Scientist: The target is the alkylhydroperoxidase-like protein, AhpD family, from Thermodesulfobacteriota.

Target sequence (possibly one domain of the protein): MAEKQIEIHKQIGENWGTYMKLMPEVGDLYDQFHGEVYKDGTVKAKEKRLMAIVGALVSGCRACMLYQTKEALNLGATVDEILETCAVAISLGGTMAAGEATHIMGFLKELGKID

Starting heavy and light variable domains, each chain numbered sequentially: VH: EVQLQESGPSLVKPSQTLSLTCSVTGDSITKIQRSWIRKFPGNKLEYMGYISLLGSTDYHPSLKSRISITRDTSKNQYYLQLNSVTTEDTATYYCARYRLDYWGQGTSVTVSS VL: DIVLTQSPATLSVTPGDSVSLSCRASQSVDQRLHWYQQKSHESPRLLIKYTDVLESGIPSRFSGSGSGTDFTLSINSVETEDFGMYFCQQHYGGLPTFGGGTKLEIK

Every structure and every binding outcome discussed here is computed, not measured.

Scientist: The first round pairs heavy Arg99→Lys / light Arg32→Tyr. How does it compare with the parent sequence?

Colleague: It is predicted to bind worse, so the parent sequence stays. In the parent, heavy Arg99 forms salt bridges with the target's Glu25 and Asp28, and light Arg32 forms one with the target's Asp31. Neither replacement is placed reliably enough to read its contacts. Tyr has no charge to offer Asp31, which may be part of the loss, but the two mutations can't be separated.

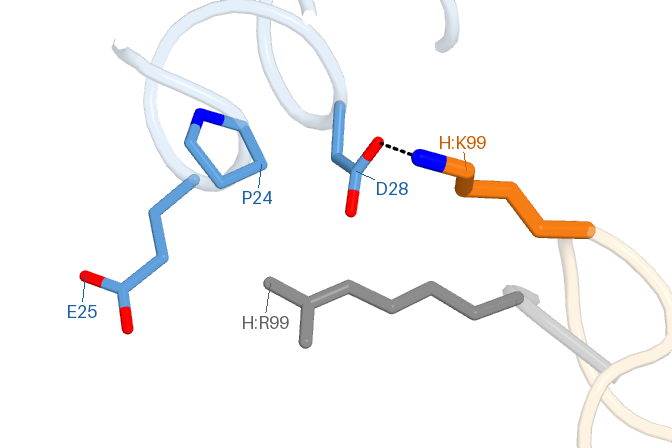
Close-up of heavy Arg99→Lys with target residues Pro24, Glu25 and Asp28; the old side chain is gray, the new one orange and the target blue. In every panel, a dashed line is a polar contact in that particular model; the text counts only contacts that most of the models share.

Scientist: What about heavy Leu53→Phe / heavy Arg99→Tyr?

Colleague: The predicted effect is negative, and neither mutation is kept. Heavy Leu53 makes only slight contact with the target's Gln32, while heavy Arg99 holds the salt bridges to Glu25 and Asp28. The model is unsure where either new side chain sits. Both are bulky aromatics, and one of them may simply fit poorly, but the contacts can't say which.

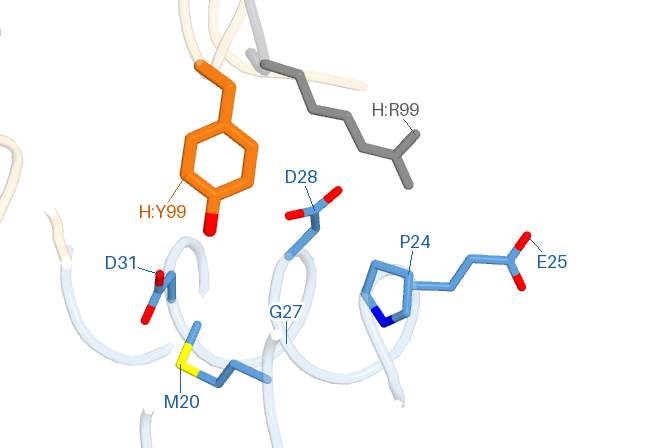
Close-up of heavy Arg99→Tyr with target residues Met20, Pro24, Glu25, Gly27, Asp28 and Asp31.

Scientist: The next round is heavy Ile32→Arg / light Tyr92→Leu. Does it change anything?

Colleague: The predicted effect is neutral, so the parent sequence is retained. Heavy Ile32 only grazes the target's Gln32, whereas Arg at that position forms a salt bridge with the target's Glu25. On the light chain, Tyr92 hydrogen-bonds to the target's Glu71, and Leu makes no lasting contact. Nearby, heavy Ser52 gains a hydrogen bond to the target's Glu36 while heavy Tyr50 loses its own. Heavy Asp58 also stops packing against the target's Lys39. Gains and losses may roughly cancel.

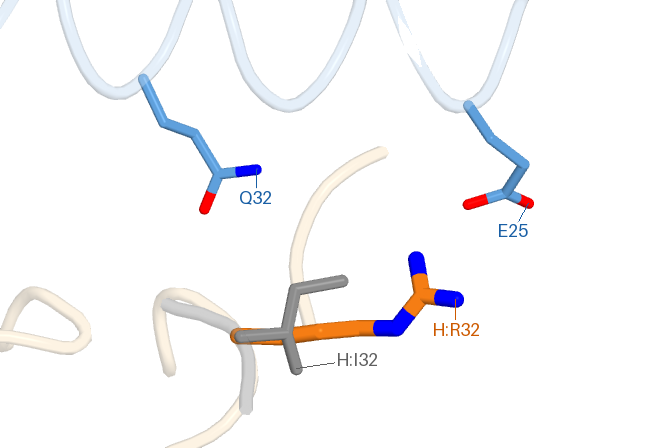
Close-up of heavy Ile32→Arg with target residues Glu25 and Gln32.

Scientist: And heavy Ile32→Thr / heavy Arg99→Pro?

Colleague: This pair is predicted to bind better, and both mutations enter the parent sequence. Thr32 touches the target's Gln32 as lightly as Ile did. Pro99 gives up the salt bridges to Glu25 and Asp28, keeping only slight contact with Asp28. Elsewhere, heavy Gln33 now packs against Gln32, and heavy Lys64 forms a salt bridge with the target's Asp40. Those gains may compensate, but the contacts don't really explain the improvement. They do suggest that the Arg99 salt bridges are dispensable in this combination.

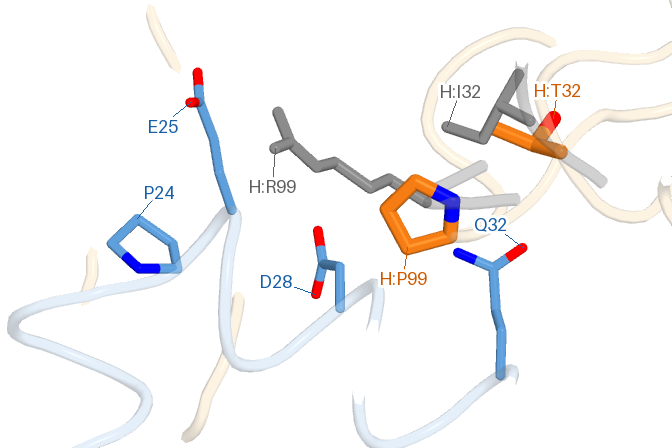
Close-up of heavy Arg99→Pro and heavy Ile32→Thr with target residues Pro24, Glu25, Asp28 and Gln32.

Scientist: With that parent, what does heavy Tyr50→Arg / light Tyr50→Phe do?

Colleague: It is predicted to bind worse, and the parent sequence is unchanged. Heavy Tyr50 hydrogen-bonds to the target's Glu36, but Arg finds no stable partner there despite its opposite charge. Light Phe50 still packs on the target's Met20 and Lys21, but the hydrogen bond from Tyr to Asp28 is gone. Heavy Tyr98 gains a hydrogen bond to Asp31, while heavy Ser52 loses its packing on Glu36 and heavy Lys64 its salt bridge with Asp40. A likely factor is that both mutations remove a tyrosine hydroxyl.

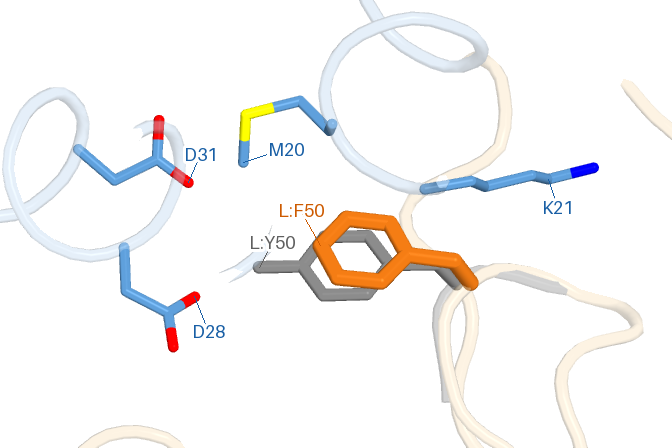
Close-up of light Tyr50→Phe with target residues Met20, Lys21, Asp28 and Asp31.

Scientist: How does heavy Thr57→Glu / light Asp52→Trp fare?

Colleague: Negatively, by prediction, so neither mutation is adopted. Heavy residue 57 bonds to the target's Lys39 through its backbone, and that contact survives the change to Glu. Light Asp52 forms a salt bridge with the target's Lys21. Trp packs instead on Glu14 and Gly17, and light Gln31 loses its hydrogen bond to the backbone of Glu14. New light-chain contacts to the target's Lys70, from Ser28 and Asp30, don't rescue the design. Trp has no charge to pair with Lys21, which probably matters.

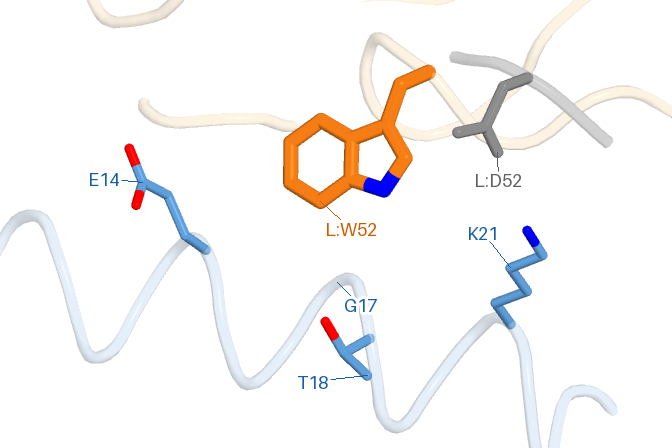
Close-up of light Asp52→Trp with target residues Glu14, Gly17, Thr18 and Lys21.

Scientist: Then heavy Tyr50→Glu / heavy Thr57→Val?

Colleague: No real difference is predicted, and the parent sequence carries on. Glu50 loses the hydrogen bond to the target's Glu36, as expected between like charges, and only brushes Lys39. Val57 no longer makes the backbone hydrogen bond to Lys39. Heavy Gln33, Ser52 and Asp58 also lose packing, while heavy Leu54 gains some on Glu36. Why so many lost contacts cost so little isn't clear from the model.

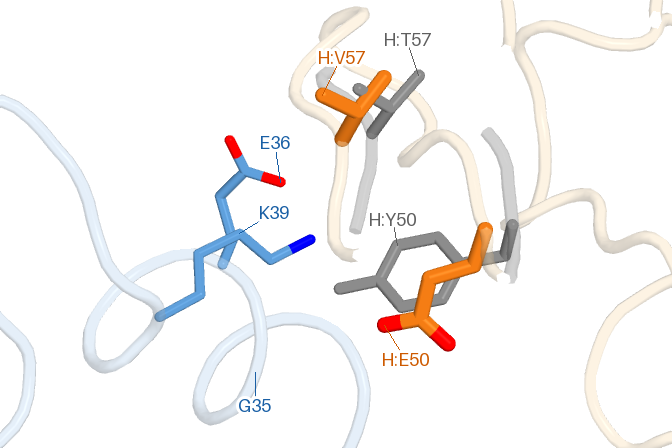
Close-up of heavy Tyr50→Glu and heavy Thr57→Val with target residues Gly35, Glu36 and Lys39.

Scientist: The following round is heavy Tyr98→Arg / light Thr51→Ser. An arginine near those acidic residues sounds plausible.

Colleague: Yet the pair is predicted to bind worse, and the parent sequence holds. Tyr98 packs on the target's Asp28 and Gln32. Arg98 does form a salt bridge with Asp28 and still packs on Gln32, but heavy Gln33 loses both its backbone hydrogen bond to Gln32 and its packing there. The heavy Lys64 salt bridge to Asp40 goes too. Light residue 51 has no steady target contact before or after, so suspicion falls on position 98, where the lost aromatic ring may outweigh the added charge.

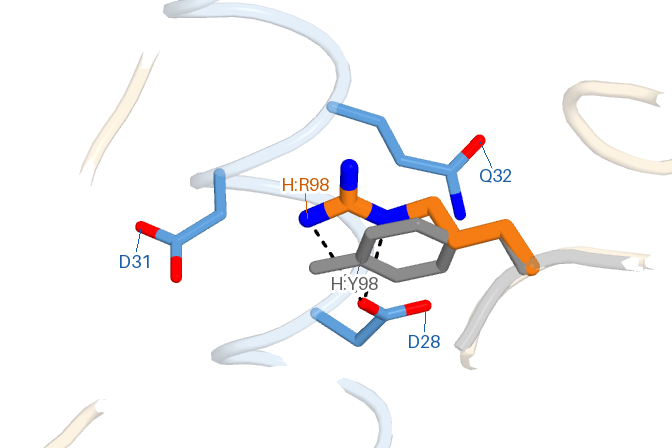
Close-up of heavy Tyr98→Arg with target residues Asp28, Asp31 and Gln32.

Scientist: Next come two light-chain mutations, Thr51→Ala / Gly94→Gln.

Colleague: The predicted effect is positive, and both join the parent sequence. Residue 51 still makes no steady contact. At 94, Gly has no side chain to offer, whereas Gln hydrogen-bonds to the backbone of the target's Gly35 and packs on Gly35 and Lys39. Light Gln31 loses its hydrogen bond to the backbone of Glu14. The new polar reach at 94 is the more visible reason, though the part played by Ala51 remains unknown.

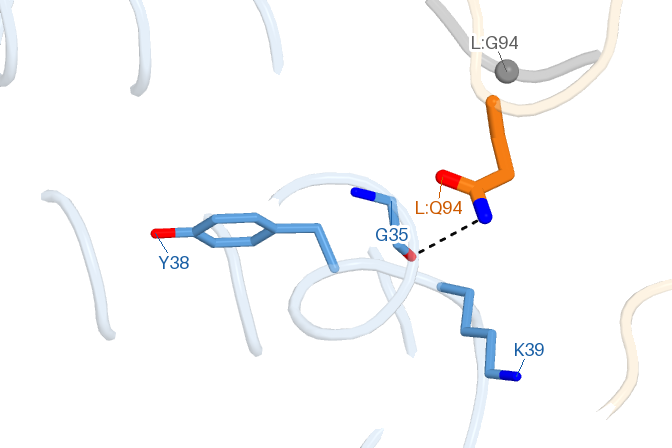
Close-up of light Gly94→Gln with target residues Gly35, Tyr38 and Lys39.

Scientist: What happens with light Arg32→Lys / light Asp52→Leu?

Colleague: A large predicted loss, so the parent sequence stays put. Lys32 keeps the salt bridge to the target's Asp31. Leu52, though, has no steady contact, where Asp52 paired with the target's Lys21. Light Gln31 also loses its hydrogen bond to Lys21, and light Gln27 gains packing on the target's Asn74. Removing the negative charge opposite Lys21 is the likelier culprit, but Lys32 isn't cleared.

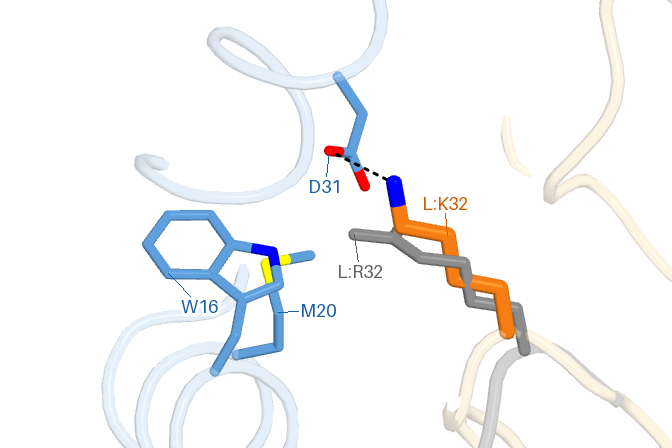
Close-up of light Arg32→Lys with target residues Trp16, Met20 and Asp31.

Scientist: And light Tyr50→Phe / light Gln94→Arg?

Colleague: Worse again, in the model's estimate; neither is carried forward. Phe50 keeps its packing on the target's Met20 and Lys21 but loses the hydrogen bond to Asp28. Arg94 drops the contacts Gln94 made with Gly35 and Lys39. Heavy Tyr50 also loses its hydrogen bond to Glu36, and light Tyr92 its packing on Glu71. Arg and Lys39 carry like charges, which may explain why 94 lets go.

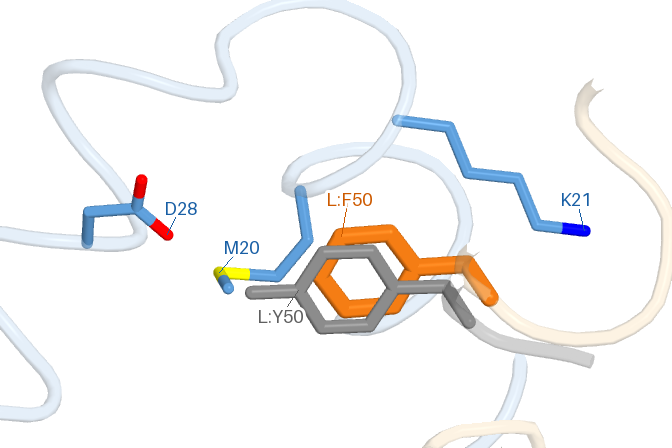
Close-up of light Tyr50→Phe with target residues Met20, Lys21 and Asp28.

Scientist: Heavy Tyr98→Arg returns, now with light Tyr92→Lys. Does the new partner matter?

Colleague: The pair is still predicted to bind worse, and the parent sequence is kept. Arg98 again pairs with the target's Asp28 and packs on Gln32, and heavy Gln33 again loses its contacts with Gln32. Lys92 only skims the target's Tyr67 and Glu71, where Tyr92 hydrogen-bonded to Glu71 and packed on it. Light Gln27 and Gln31 pick up small contacts. Both mutations trade an aromatic ring for a positive charge, apparently a poor exchange here.

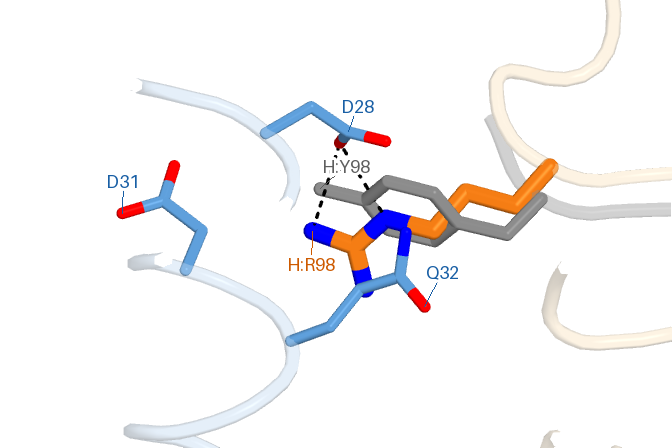
Close-up of heavy Tyr98→Arg, in the round with light Tyr92→Lys, with target residues Asp28, Asp31 and Gln32.

Scientist: What of heavy Tyr50→Lys / light Gln27→Arg?

Colleague: The predicted effect is negative, and the parent sequence remains. Like Arg before it, Lys50 finds no steady contact and forfeits the hydrogen bond to the target's Glu36. Light Arg27 packs on Asn74, which Gln27 hardly reached. Heavy Asp58 gains a salt bridge with Lys39 but sits near Glu36, a like charge. Heavy Thr57 loses its backbone hydrogen bond to Lys39, and light Gln94 its contacts with Gly35. Losing tyrosine's hydroxyl at heavy 50 may contribute.

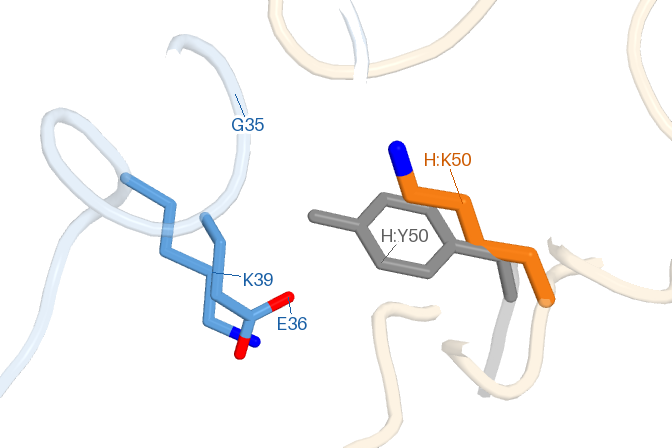
Close-up of heavy Tyr50→Lys with target residues Gly35, Glu36 and Lys39.

Scientist: Now two small heavy-chain changes, Thr32→Ser / Ser52→Val.

Colleague: They are predicted to bind far worse, and neither is taken up. Thr32 has only slight contact with the target's Gln32, while Ser52 packs on Glu36. The model can't place either new side chain with confidence, so the contacts don't account for the size of the drop. Val is bulkier than Ser, and space beside Glu36 may be short.

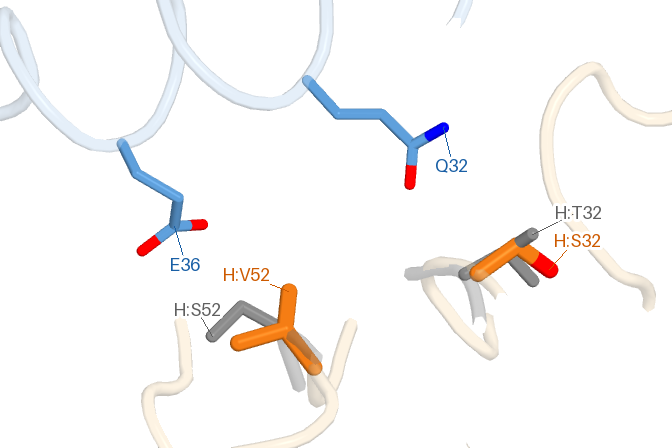
Close-up of heavy Ser52→Val and heavy Thr32→Ser with target residues Gln32 and Glu36.

Scientist: How about heavy Tyr50→His / heavy Tyr98→Arg?

Colleague: Much worse, by prediction, so the parent sequence persists. His50 has no steady contact in place of the hydrogen bond to the target's Glu36. Arg98 repeats its salt bridge with Asp28 and its packing on Gln32, while heavy Gln33 loses Gln32 and heavy Ser52 loses Glu36. New bonds from heavy Thr32 to Gln32 and heavy Asp58 to Lys39 don't make up for it. Losing two tyrosines at once is a reasonable suspect.

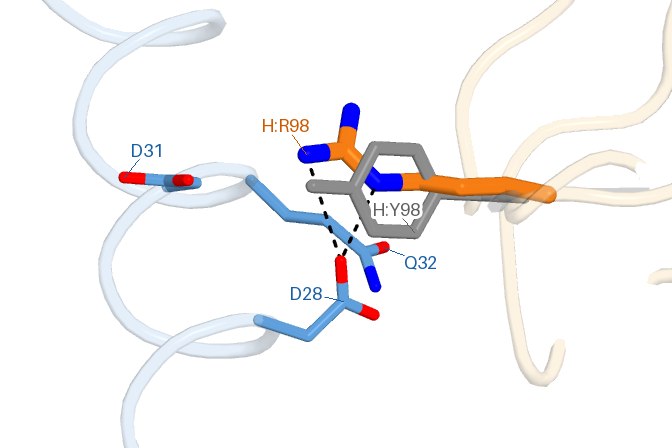
Close-up of heavy Tyr98→Arg, in the round with heavy Tyr50→His, with target residues Asp28, Asp31 and Gln32.

Scientist: And heavy Ser52→His / light Arg32→His?

Colleague: Another large predicted loss, with nothing carried forward. Ser52 packs on the target's Glu36, and light Arg32 holds the salt bridge with Asp31. Neither histidine is modelled with any certainty. At 52, His is much larger than Ser, so crowding is again possible. At 32, His is a less dependable positive charge than Arg. The round can't divide the blame.

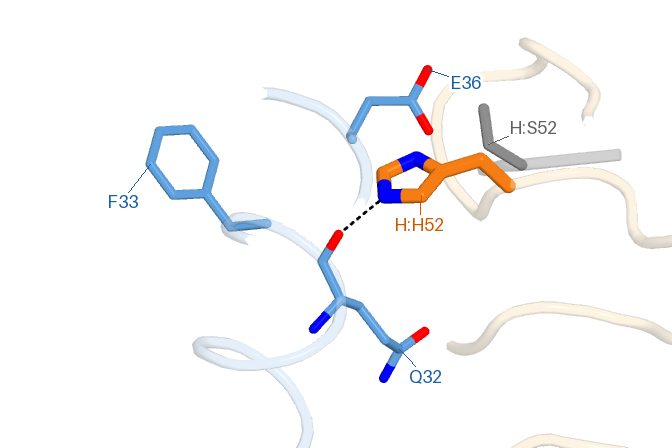
Close-up of heavy Ser52→His with target residues Gln32, Phe33 and Glu36.

Scientist: Light Tyr92→Lys comes back with light Gln94→Pro. What is the verdict?

Colleague: It is predicted to bind worse, and the parent sequence stands. This time Lys92 does form a salt bridge with the target's Glu71. Pro94 makes no steady contact, losing what Gln94 had with Gly35 and Lys39, and light Gln31 loses its hydrogen bond to Lys21. Pro lacks the polar group Gln used there, and the charge pair at 92 evidently doesn't compensate.

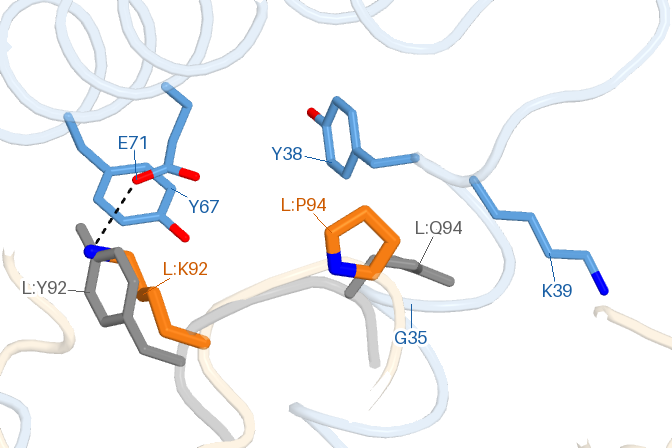
Close-up of light Tyr92→Lys and light Gln94→Pro with target residues Gly35, Tyr38, Lys39, Tyr67 and Glu71.

Scientist: What does heavy Gln33→Asn / light Gly93→Tyr do?

Colleague: It is predicted to bind better, and both mutations enter the parent sequence. Asn33 keeps the backbone hydrogen bond to the target's Gln32 and the packing on it. Light Gly93 had no steady contact, but Tyr93 packs on His34, Tyr67 and Glu71. Light Asp30 now hydrogen-bonds to Tyr67 and packs on it, and light Gln27 packs on Asn74. In exchange, light Gln94 loses its contacts with Gly35 and Lys39. The added aromatic surface at 93 is the likely benefit, though Asn33 could contribute.

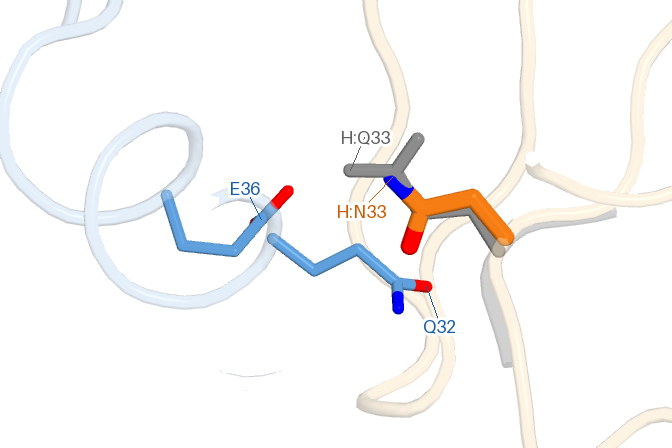
Close-up of heavy Gln33→Asn with target residues Gln32 and Glu36.

Scientist: So which sequence is best overall?

Colleague: This last one, predicted to bind far better than the start, with moderate confidence in its modelled interface. It carries heavy Ile32→Thr/Gln33→Asn/Arg99→Pro and light Thr51→Ala/Gly93→Tyr/Gly94→Gln.

Best design, heavy and light: VH: EVQLQESGPSLVKPSQTLSLTCSVTGDSITKTNRSWIRKFPGNKLEYMGYISLLGSTDYHPSLKSRISITRDTSKNQYYLQLNSVTTEDTATYYCARYPLDYWGQGTSVTVSS VL: DIVLTQSPATLSVTPGDSVSLSCRASQSVDQRLHWYQQKSHESPRLLIKYADVLESGIPSRFSGSGSGTDFTLSINSVETEDFGMYFCQQHYYQLPTFGGGTKLEIK

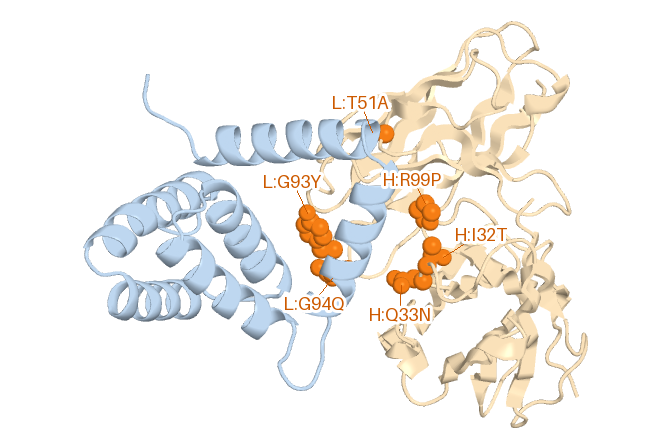
The whole final complex, with the target pale blue, the binder pale orange and the side chains that differ from the start as orange spheres.

Scientist: What does this target want from a binder?

Colleague: The predictions favor matching its charges while keeping tyrosines in place. On the light chain, they favor Asp52 facing the target's Lys21, since Trp and Leu both sit in losing pairs. Arg32 suits Asp31: Tyr, Lys and His all come out worse, though Lys keeps the salt bridge and may owe its loss to its partner. Tyr50 is preferred to Phe, which packs equally well but can't hydrogen-bond to Asp28.

Scientist: And the heavy chain?

Colleague: Tyr98 is favored for its packing on Asp28 and Gln32; Arg there loses in three different pairings, even with a salt bridge. Ser52 should probably stay small beside Glu36. Tyr50 is preferred to Arg, Lys or His, although Glu, paired with Val57, comes out level. Position 99 is less clear: Pro belongs to a winning pair, Lys and Tyr to losing ones, and the original salt bridges seem expendable.

Scientist: Where is there room to add contacts?

Colleague: At light 93 and 94, where glycines left the target uncovered. An aromatic at 93 is favored against His34, Tyr67 and Glu71. Gln at 94 helps in its round, while Arg and Pro there fall in losing pairs, but its contacts vanish once Tyr93 arrives, so its lasting value is uncertain. At light 92, Lys loses twice and Leu comes out level, so Tyr is a mild preference.

Scientist: What should be avoided?

Colleague: Swapping a well-packed tyrosine for a positive charge just because acidic residues are near, enlarging heavy 52, or removing the charges at light 32 and 52. Every round changes two residues together, so these are leanings, not isolated effects.